Scientist: The target is acyl carrier protein from Stentor coeruleus, possibly just one domain of it, and the binder is a nanobody.

Target sequence: MWKIALLRRTSSFYNTALMILKKFDRFDAQKYAPEKETTQFGLDSLDTVEFVIAMEDCLKIELTDEEALSINSINQALEMFKKYKTID

Starting nanobody: QVQLVESGGGLVQAGGSLRLSCTASGRTSDIYASAWFRQAPGKEREFLATVRWDSGSTYYMDSVKGRFTISRDKGKNTVYLQMDSLKPEDTAVYYCTAFDENSNRFPYWGQGTQVTVSS

Predicted starting complex, target first:
Amino acid sequence: MWKIALLRRTSSFYNTALMILKKFDRFDAQKYAPEKETTQFGLDSLDTVEFVIAMEDCLKIELTDEEALSINSINQALEMFKKYKTID
Amino acid sequence: QVQLVESGGGLVQAGGSLRLSCTASGRTSDIYASAWFRQAPGKEREFLATVRWDSGSTYYMDSVKGRFTISRDKGKNTVYLQMDSLKPEDTAVYYCTAFDENSNRFPYWGQGTQVTVSS
């Protein structure tokens, strides 16, 4: 039971991120991996900033400048956002 | 839809100041955040600052932090960029944009306003 809940919460984050990523014209789903830098799957620096703002809106969490600027991959995004929300 | 109208650009001496304004009209209720970007000739667009509409909290790139201040007036549907201590390298076309909750993107952009900083 708890293992499924942990997976679903982490899965919910990655599903939300992927939903947003798919809206970027330059997103390359074939190259995507959550550990890769966003530039490795087609996003430029503008797209990455826009992605972070979109995640803030979806999650209702506002990051600091330092936190937002440190995000270069989906796994890094998870690390920053989980400071404000329990992700089991 | 949403229309964005920028104003306040112009020619200014190095060390000077300008205040840019961006007024939104149309269906503005779904805007989460507004932002300023700039683009110099031959360069990629550069993100500068964003303000979240409900909270008023802000976030800046290091290149402009301390010199530029973004703010908003919800009553006027207007976002401002106060630019102080301007340098020749700040010369660019400045764009305001608005993040739409429904699209999860910045689909609305102004026409841009030219800022020229002379040495």
């Amino acid at each position: 039971m708890w293992k499924i809940a942990l997976l679903r919460r982490t899965s919910s984050f990655y599903n939300t991120a992927l939903m947003i990523l798919k809206k970027f014209d330059r997103f390359d789903a074939q190259k995507y991996a959550p550990e890769k830098e966003t530039t490795q799957f087609g996003l430029d620096s503008l797209d990455t900033v826009e992605f972070v703002i979109a995640m803030e809106d979806c999650l209702k969490i506002e990051l600091t400048d330092e936190e937002a600027l440190s995000i270069n991959s989906i796994n890094q995004a998870l690390e920053m956002f989980k400071k404000y929300k329990t992700i089991d | 839809q949403v229309q964005l109208v920028e104003s306040g650009g112009g020619l200014v001496q190095a060390g000077g100041s300008l205040r840019l304004s961006c007024t939104a009209s149309g269906r503005t209720s779904d805007i989460y955040a507004s932002a300023w970007f700039r683009q110099a000739p031959g360069k990629e667009r550069e993100f500068l600052a964003t303000v979240r509409w409900d909270s008023g909290s802000t976030y800046y790139m290091d290149s402009v932090k301390g010199r530029f201040t973004i703010s908003r007036d919800k009553g006027k549907n207007t976002v401002y960029l106060q630019m102080d201590s301007l340098k020749p390298e700040d010369t660019a076309v400045y764009y305001c944009t608005a993040f739409d909750e429904n699209s999860n993107r910045f689909p609305y952009w102004g026409q841009g306003t030219q800022v020229t900083v002379s040495s």

Where is the site?

Colleague: It is a mostly helical surface where the target's hydrophobic L46, V49, I53 and L69 lie among acidic residues, including E50, E56, D57, E62 and D65. Both chains are numbered sequentially, without an antibody numbering scheme. All structures here are computed models, and the binding outcomes are predictions drawn from them.

Scientist: The binder's E101, in CDR3, rests against the target's D57, a like charge. Is predicted binding diminished in the E101Y variant?

Colleague: Yes, greatly. The model cannot place this variant on the target with confidence, so there are no contacts to explain the loss. Removing the like charge is apparently not enough, and the starting design remains the running best.

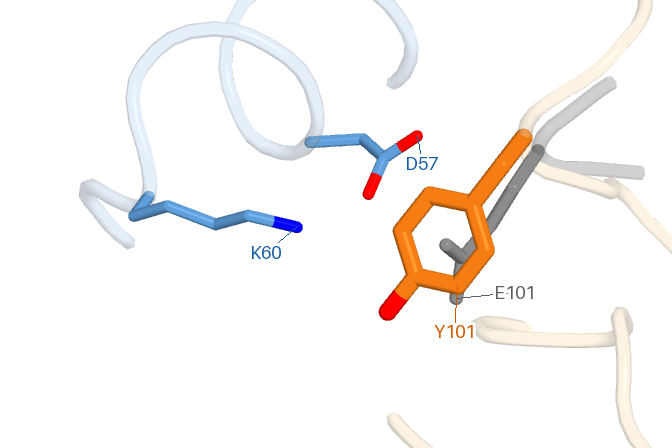
E101Y overlaid on the earlier pose near the target's D57 and K60, with the old side chain gray, the new one orange and target residues blue. These views use one predicted model apiece and draw its polar contacts as dashes; the text counts only contacts that most of the models share.

Scientist: In the binder's CDR2, T50 lies against the target's I53, and Y59 against its D65, A68 and L69. Is predicted binding enhanced by T50N+Y59L?

Colleague: Yes, and this becomes the running best. The new N50 only grazes the target's I53, while L59 keeps contact with D65 and A68. The binder's R105 also gains a salt bridge to the target's D47. Leucine may fit that helix better than tyrosine, but neither replacement can be credited alone.

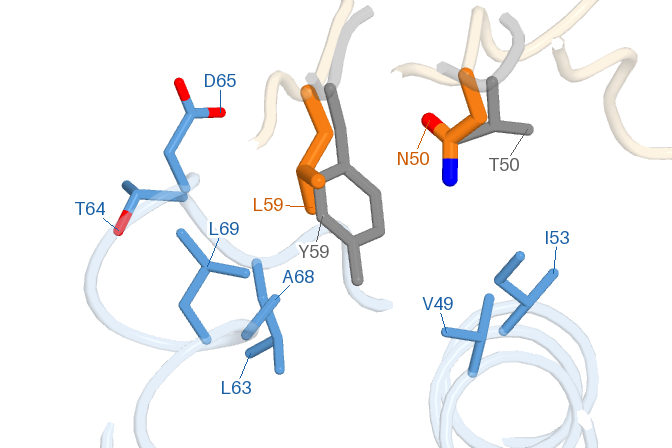
T50N+Y59L with the target's V49, I53, D65, A68 and L69.

Scientist: The binder's E101 still sits against the target's D57. Assume E101R were introduced. Is binding predicted to drop?

Colleague: No, it's predicted to rise. The arginine stays against the target's D57 and forms a salt bridge with it. Turning repulsion into attraction probably explains the gain, even though the binder's R105 loses its bridge to the target's D47. E101R joins the running best.

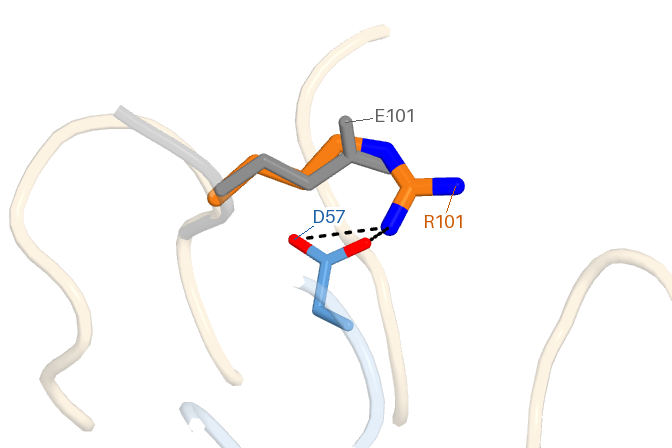
E101R with the target's D57.

Scientist: The binder's R105, in CDR3, makes a salt bridge with the target's E50, touches K23 and F24, and hydrogen-bonds to the K23 backbone. Does R105Q diminish modelled binding?

Colleague: Yes, it does. Glutamine retains only a contact with the target's E50. Being shorter and neutral, it likely cannot supply arginine's reach or charge pairing, so R105 stays.

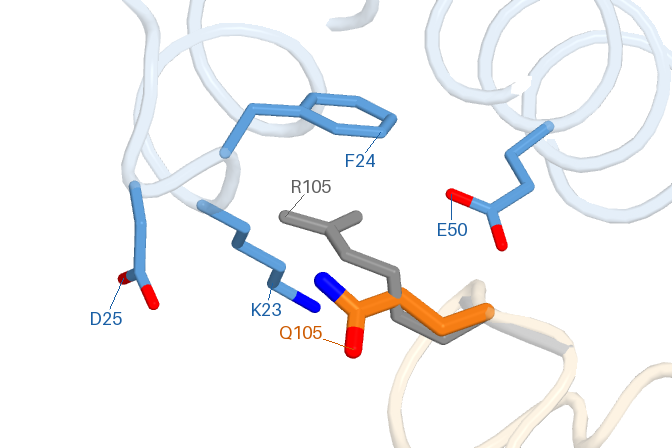
R105Q with the target's K23, F24, D25 and E50.

Scientist: The binder's N50 hardly reaches the target's I53. Is binding expected to be enhanced by N50Q?

Colleague: No, it is essentially unaltered. The longer glutamine does settle against the target's I53, and the binder's K65 gains a salt bridge to the target's E66, while the binder's R105 loses some contact with the target's K23. These changes may be minor or may cancel. The running best keeps N50.

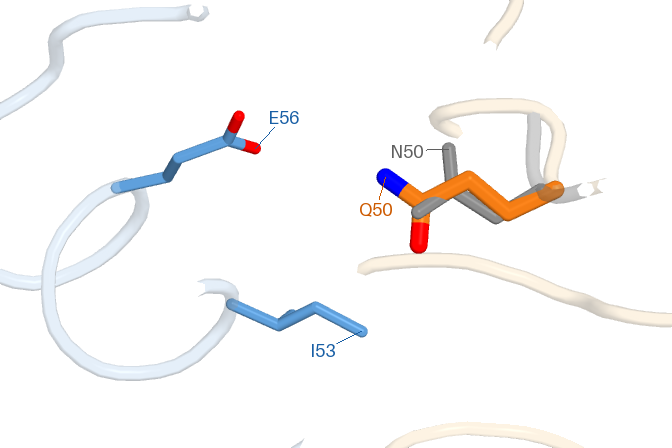
N50Q with the target's I53 and E56.

Scientist: In CDR2, the binder's R52 forms a salt bridge with the target's E56, lies against E62 and hydrogen-bonds to the L63 backbone. Suppose R52L were introduced. Is binding predicted to drop?

Colleague: Yes, sharply, and no reliable pose emerges. Leucine's side chain has neither a charge nor a hydrogen-bond donor, so it presumably leaves this acidic patch without a partner. R52 is retained.

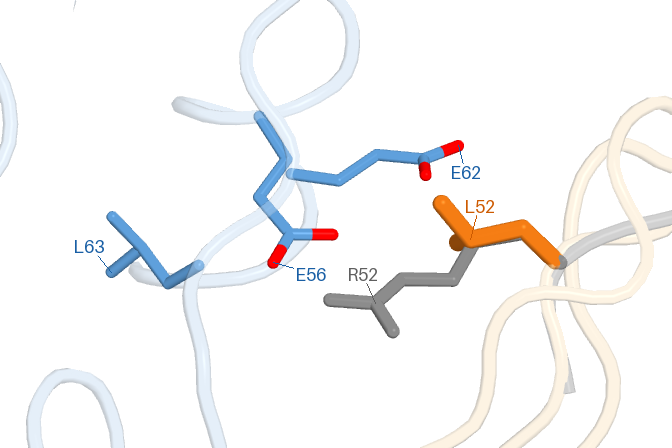
R52L overlaid on the earlier pose, with the target's E56, E62 and L63.

Scientist: The binder's F99, in CDR3, covers the target's E50, I53 and A54. Is computed binding diminished in the F99Y variant?

Colleague: Yes, so F99 stays. Tyrosine keeps all those contacts and adds a hydrogen bond to the target's A54 backbone, so the contacts don't explain the decline. Possibly the hydroxyl loses more by leaving water than that bond repays.

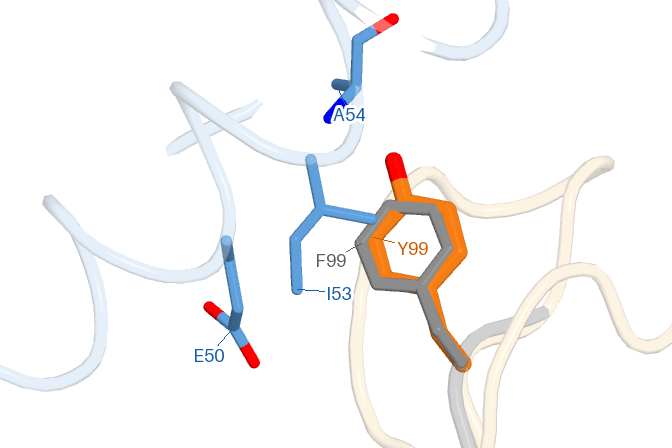
F99Y with the target's E50, I53 and A54.

Scientist: The binder's S34, in CDR1, has no lasting target contact, and N50 grazes the target's I53. The binder's F106, in CDR3, touches the target's L46, E50 and I53, and its backbone hydrogen-bonds to E50. Does S34M+N50T+F106T enhance predicted binding?

Colleague: Yes, and all three enter the running best. The restored T50 rests on the target's I53, but neither M34 nor T106 makes steady contact. The binder's framework R45 gains a salt bridge with the target's D44, though it also nears the like-charged R26. The binder's Y32 trades the target's E56 for A54. The interface may have resettled favorably, but no single replacement can be given the credit.

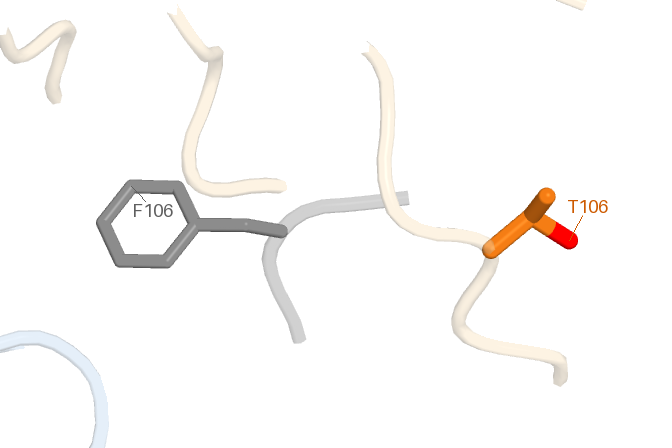
F106T with the old binder overlaid on the new pose and no target residue near enough to draw.

Scientist: The binder's Y32, in CDR1, now covers the target's I53, A54 and D57, and L59 covers its D65, A68 and L69. The binder's R101 pairs with the target's D57, near the like-charged K60. Assume Y32L+L59Y+R101E were introduced. Is binding predicted to fall?

Colleague: Yes, steeply, and the pose shifts. L32 scarcely reaches the target's I53, Y59 touches only L69, and E101 has no steady partner. The binder's Y60 and K65 also lose their bonds to the target's D65. Undoing the favorable arginine probably contributes, although the other replacements may too. None is kept.

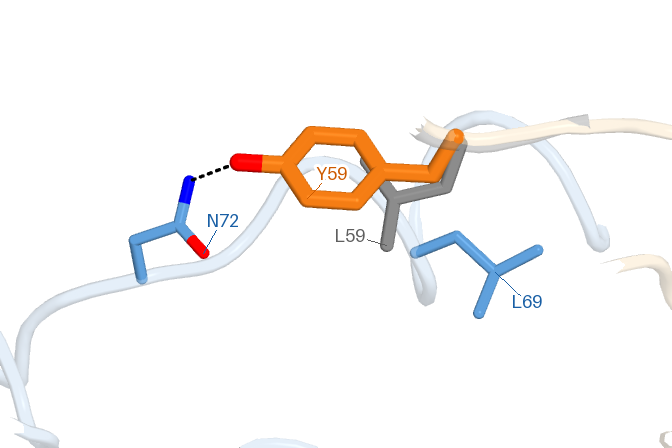
L59Y with the target's L69 and N72, the old binder overlaid on the new pose.

Scientist: In CDR3, the binder's T97 just brushes the target's L46, R101 bridges to the target's D57, and the binder's S103 has no steady contact. Is predicted binding diminished by T97K+R101A+S103L?

Colleague: Yes, and the running best stands. K97 gains a salt bridge to the target's E50, while L103 and the backbone of A101 meet the target's K23. These additions seem not to repay the loss of two bridges, from the binder's R101 to the target's D57 and from the binder's R45 to the target's D47.

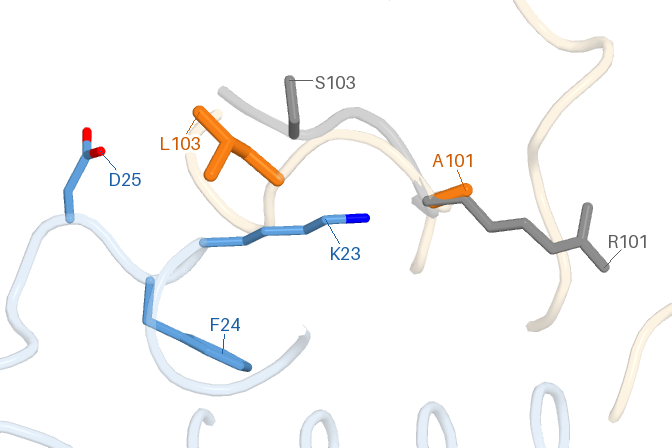
R101A+S103L with the target's K23, F24 and D25, the old binder overlaid on the new pose.

Scientist: In the current running best, the binder's R52 still engages the target's E56, E62 and L63 backbone. Is modelled binding enhanced by R52L in this setting?

Colleague: No, it is greatly diminished, again without a dependable pose. The same result in two backgrounds suggests that this arginine anchors the interface, and it stays.

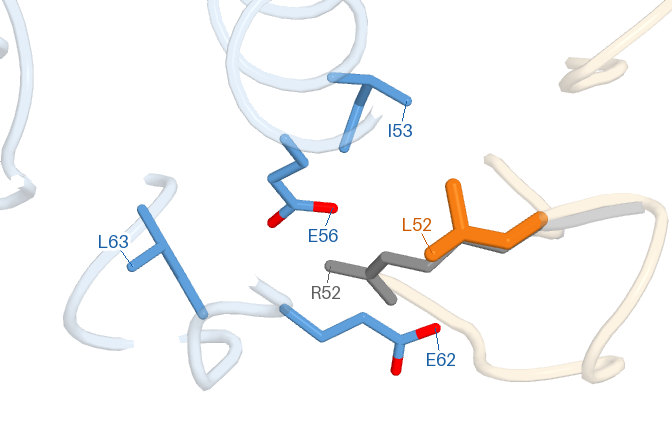
R52L overlaid on the earlier pose, with the target's I53, E56, E62 and L63.

Scientist: The binder's Y32 lies across the target's I53, A54 and D57. If Y32E were introduced, is binding predicted to drop?

Colleague: Yes, by a wide margin. Glutamate still touches the target's A54 and D57, but loses I53 and puts a negative charge beside D57. Repulsion and lost hydrophobic contact probably both count, so Y32 remains.

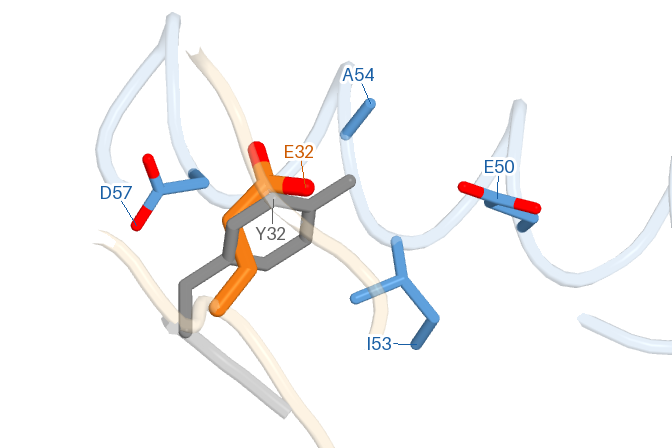
Y32E with the target's E50, I53, A54 and D57.

Scientist: The binder's Y32 and T50 both touch the target's I53, with Y32 also on A54 and D57, and the binder's R105 pairs with the target's E50. Is predicted binding diminished in Y32W+T50P+R105N?

Colleague: Yes, severely, and the model finds no convincing placement. Asparagine cannot make the salt bridge, which echoes R105Q. Tryptophan might also crowd the interface, and proline might distort the binder's strand. Their effects cannot be separated, and none is carried forward.

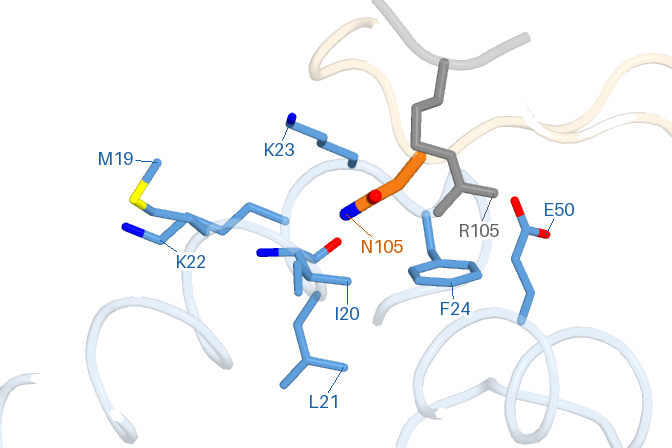
R105N overlaid on the earlier pose, with the target's K23, F24, E50 and nearby residues.

Scientist: The binder's T50 sits against the target's I53. Is computed binding enhanced by T50F alone?

Colleague: No, it is much diminished, so T50 stays. Phenylalanine still touches the target's I53, but the binder's R45 loses its contacts with the target's D44, L46 and D47. Since threonine, asparagine and glutamine are all accommodated here, the ring may be too bulky, nudging the framework away.

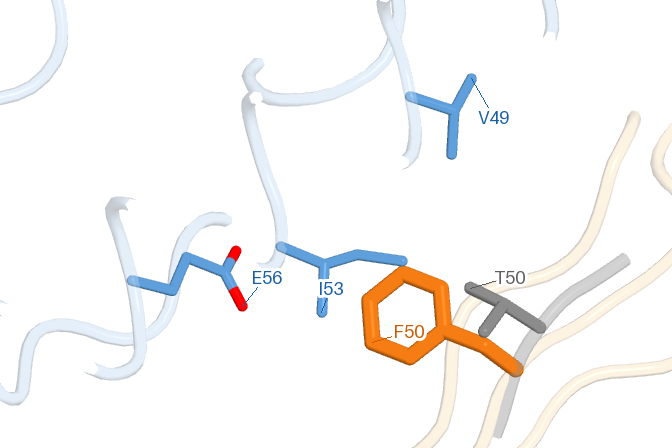
T50F with the target's V49, I53 and E56.

Scientist: The binder's L59 touches the target's D65, A68 and L69, F99 now covers its L46, E50 and I53, and R101 pairs with its D57. Assume L59I+F99S+R101S were introduced. Is binding predicted to drop?

Colleague: Yes, it's predicted to drop. I59 loses the target's A68, S99 offers only a hydrogen bond to E50, and S101 merely skims K23 and D57. The binder's P107 gains contact with the target's E50, but that probably cannot replace an aromatic cover and a salt bridge. The running best is unchanged.

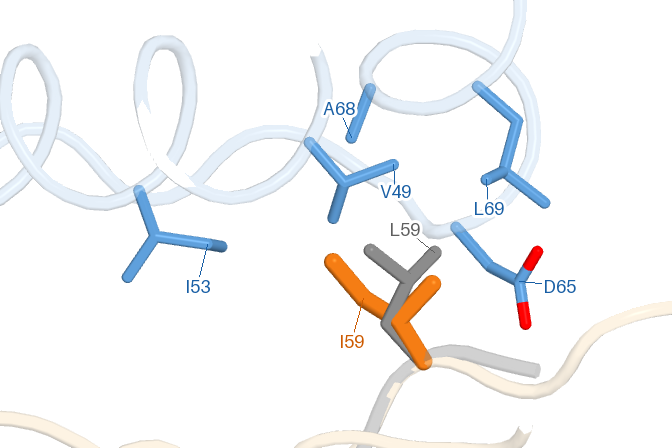
L59I with the target's V49, I53, D65, A68 and L69.

Scientist: With the binder's L59 and F99 making those same contacts, is predicted binding diminished by L59Y+F99L?

Colleague: Yes, greatly. Y59 keeps leucine's contacts and adds the target's V49 and I53, while L99 keeps E50 and I53 but loses L46. The contacts alone hardly explain so large a fall. Either residue may fit less well, and neither is kept.

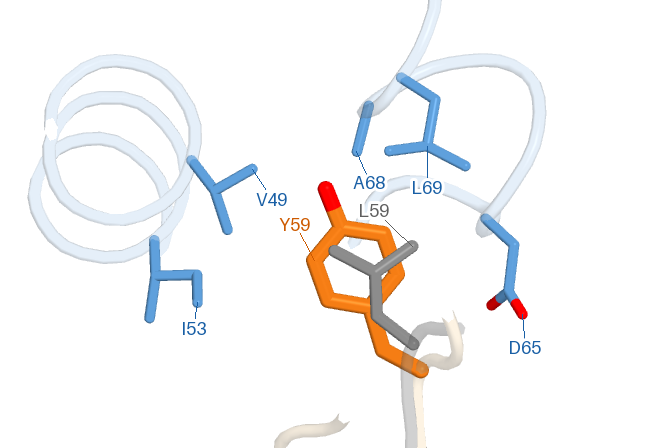
L59Y with the target's V49, I53, D65, A68 and L69.

Scientist: Which design is best overall?

Colleague: The one carrying S34M+Y59L+E101R+F106T, with position 50 back at threonine. Its predicted binding is far better than the start's, and its interface is modelled with confidence.

Final nanobody: QVQLVESGGGLVQAGGSLRLSCTASGRTSDIYAMAWFRQAPGKEREFLATVRWDSGSTLYMDSVKGRFTISRDKGKNTVYLQMDSLKPEDTAVYYCTAFDRNSNRTPYWGQGTQVTVSS

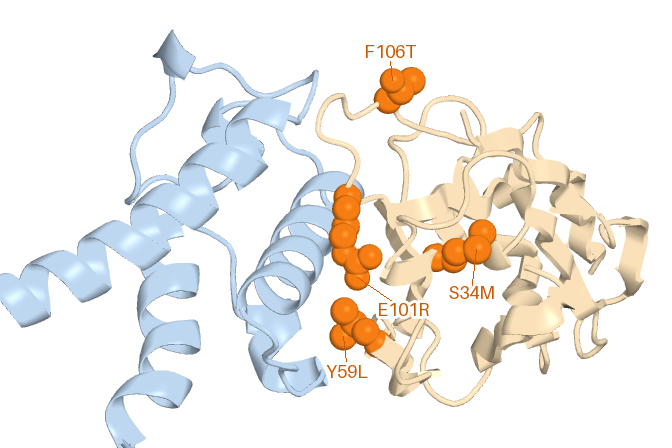
The final complex, with the target pale blue, the binder pale orange and side chains differing from the start as orange spheres.

Scientist: So what does this target want from a binder?

Colleague: The predictions favor positive charges facing its acidic residues. The best supported are the binder's R52, R101 and R105, pairing with the target's E56, D57 and E50 respectively. In the final model, the binder's R45 also bridges to the target's D44 and D47, its K65 to the target's D65, and its S55 and S57 hydrogen-bond to the target's E62.

They also favor aromatic cover for the hydrophobic patch, with the binder's Y32 and F99 over the target's I53, and its F37 and F47 on the target's L46. A modest side chain suits binder position 50, and leucine appears to suit 59, though it is never tested alone.

The predictions argue against neutralizing the arginines at binder positions 52, 101 and 105, putting acids near the target's D57, placing a bulky ring at binder position 50, or adding a hydroxyl to the binder's F99. An extra contact does not by itself mean stronger predicted binding.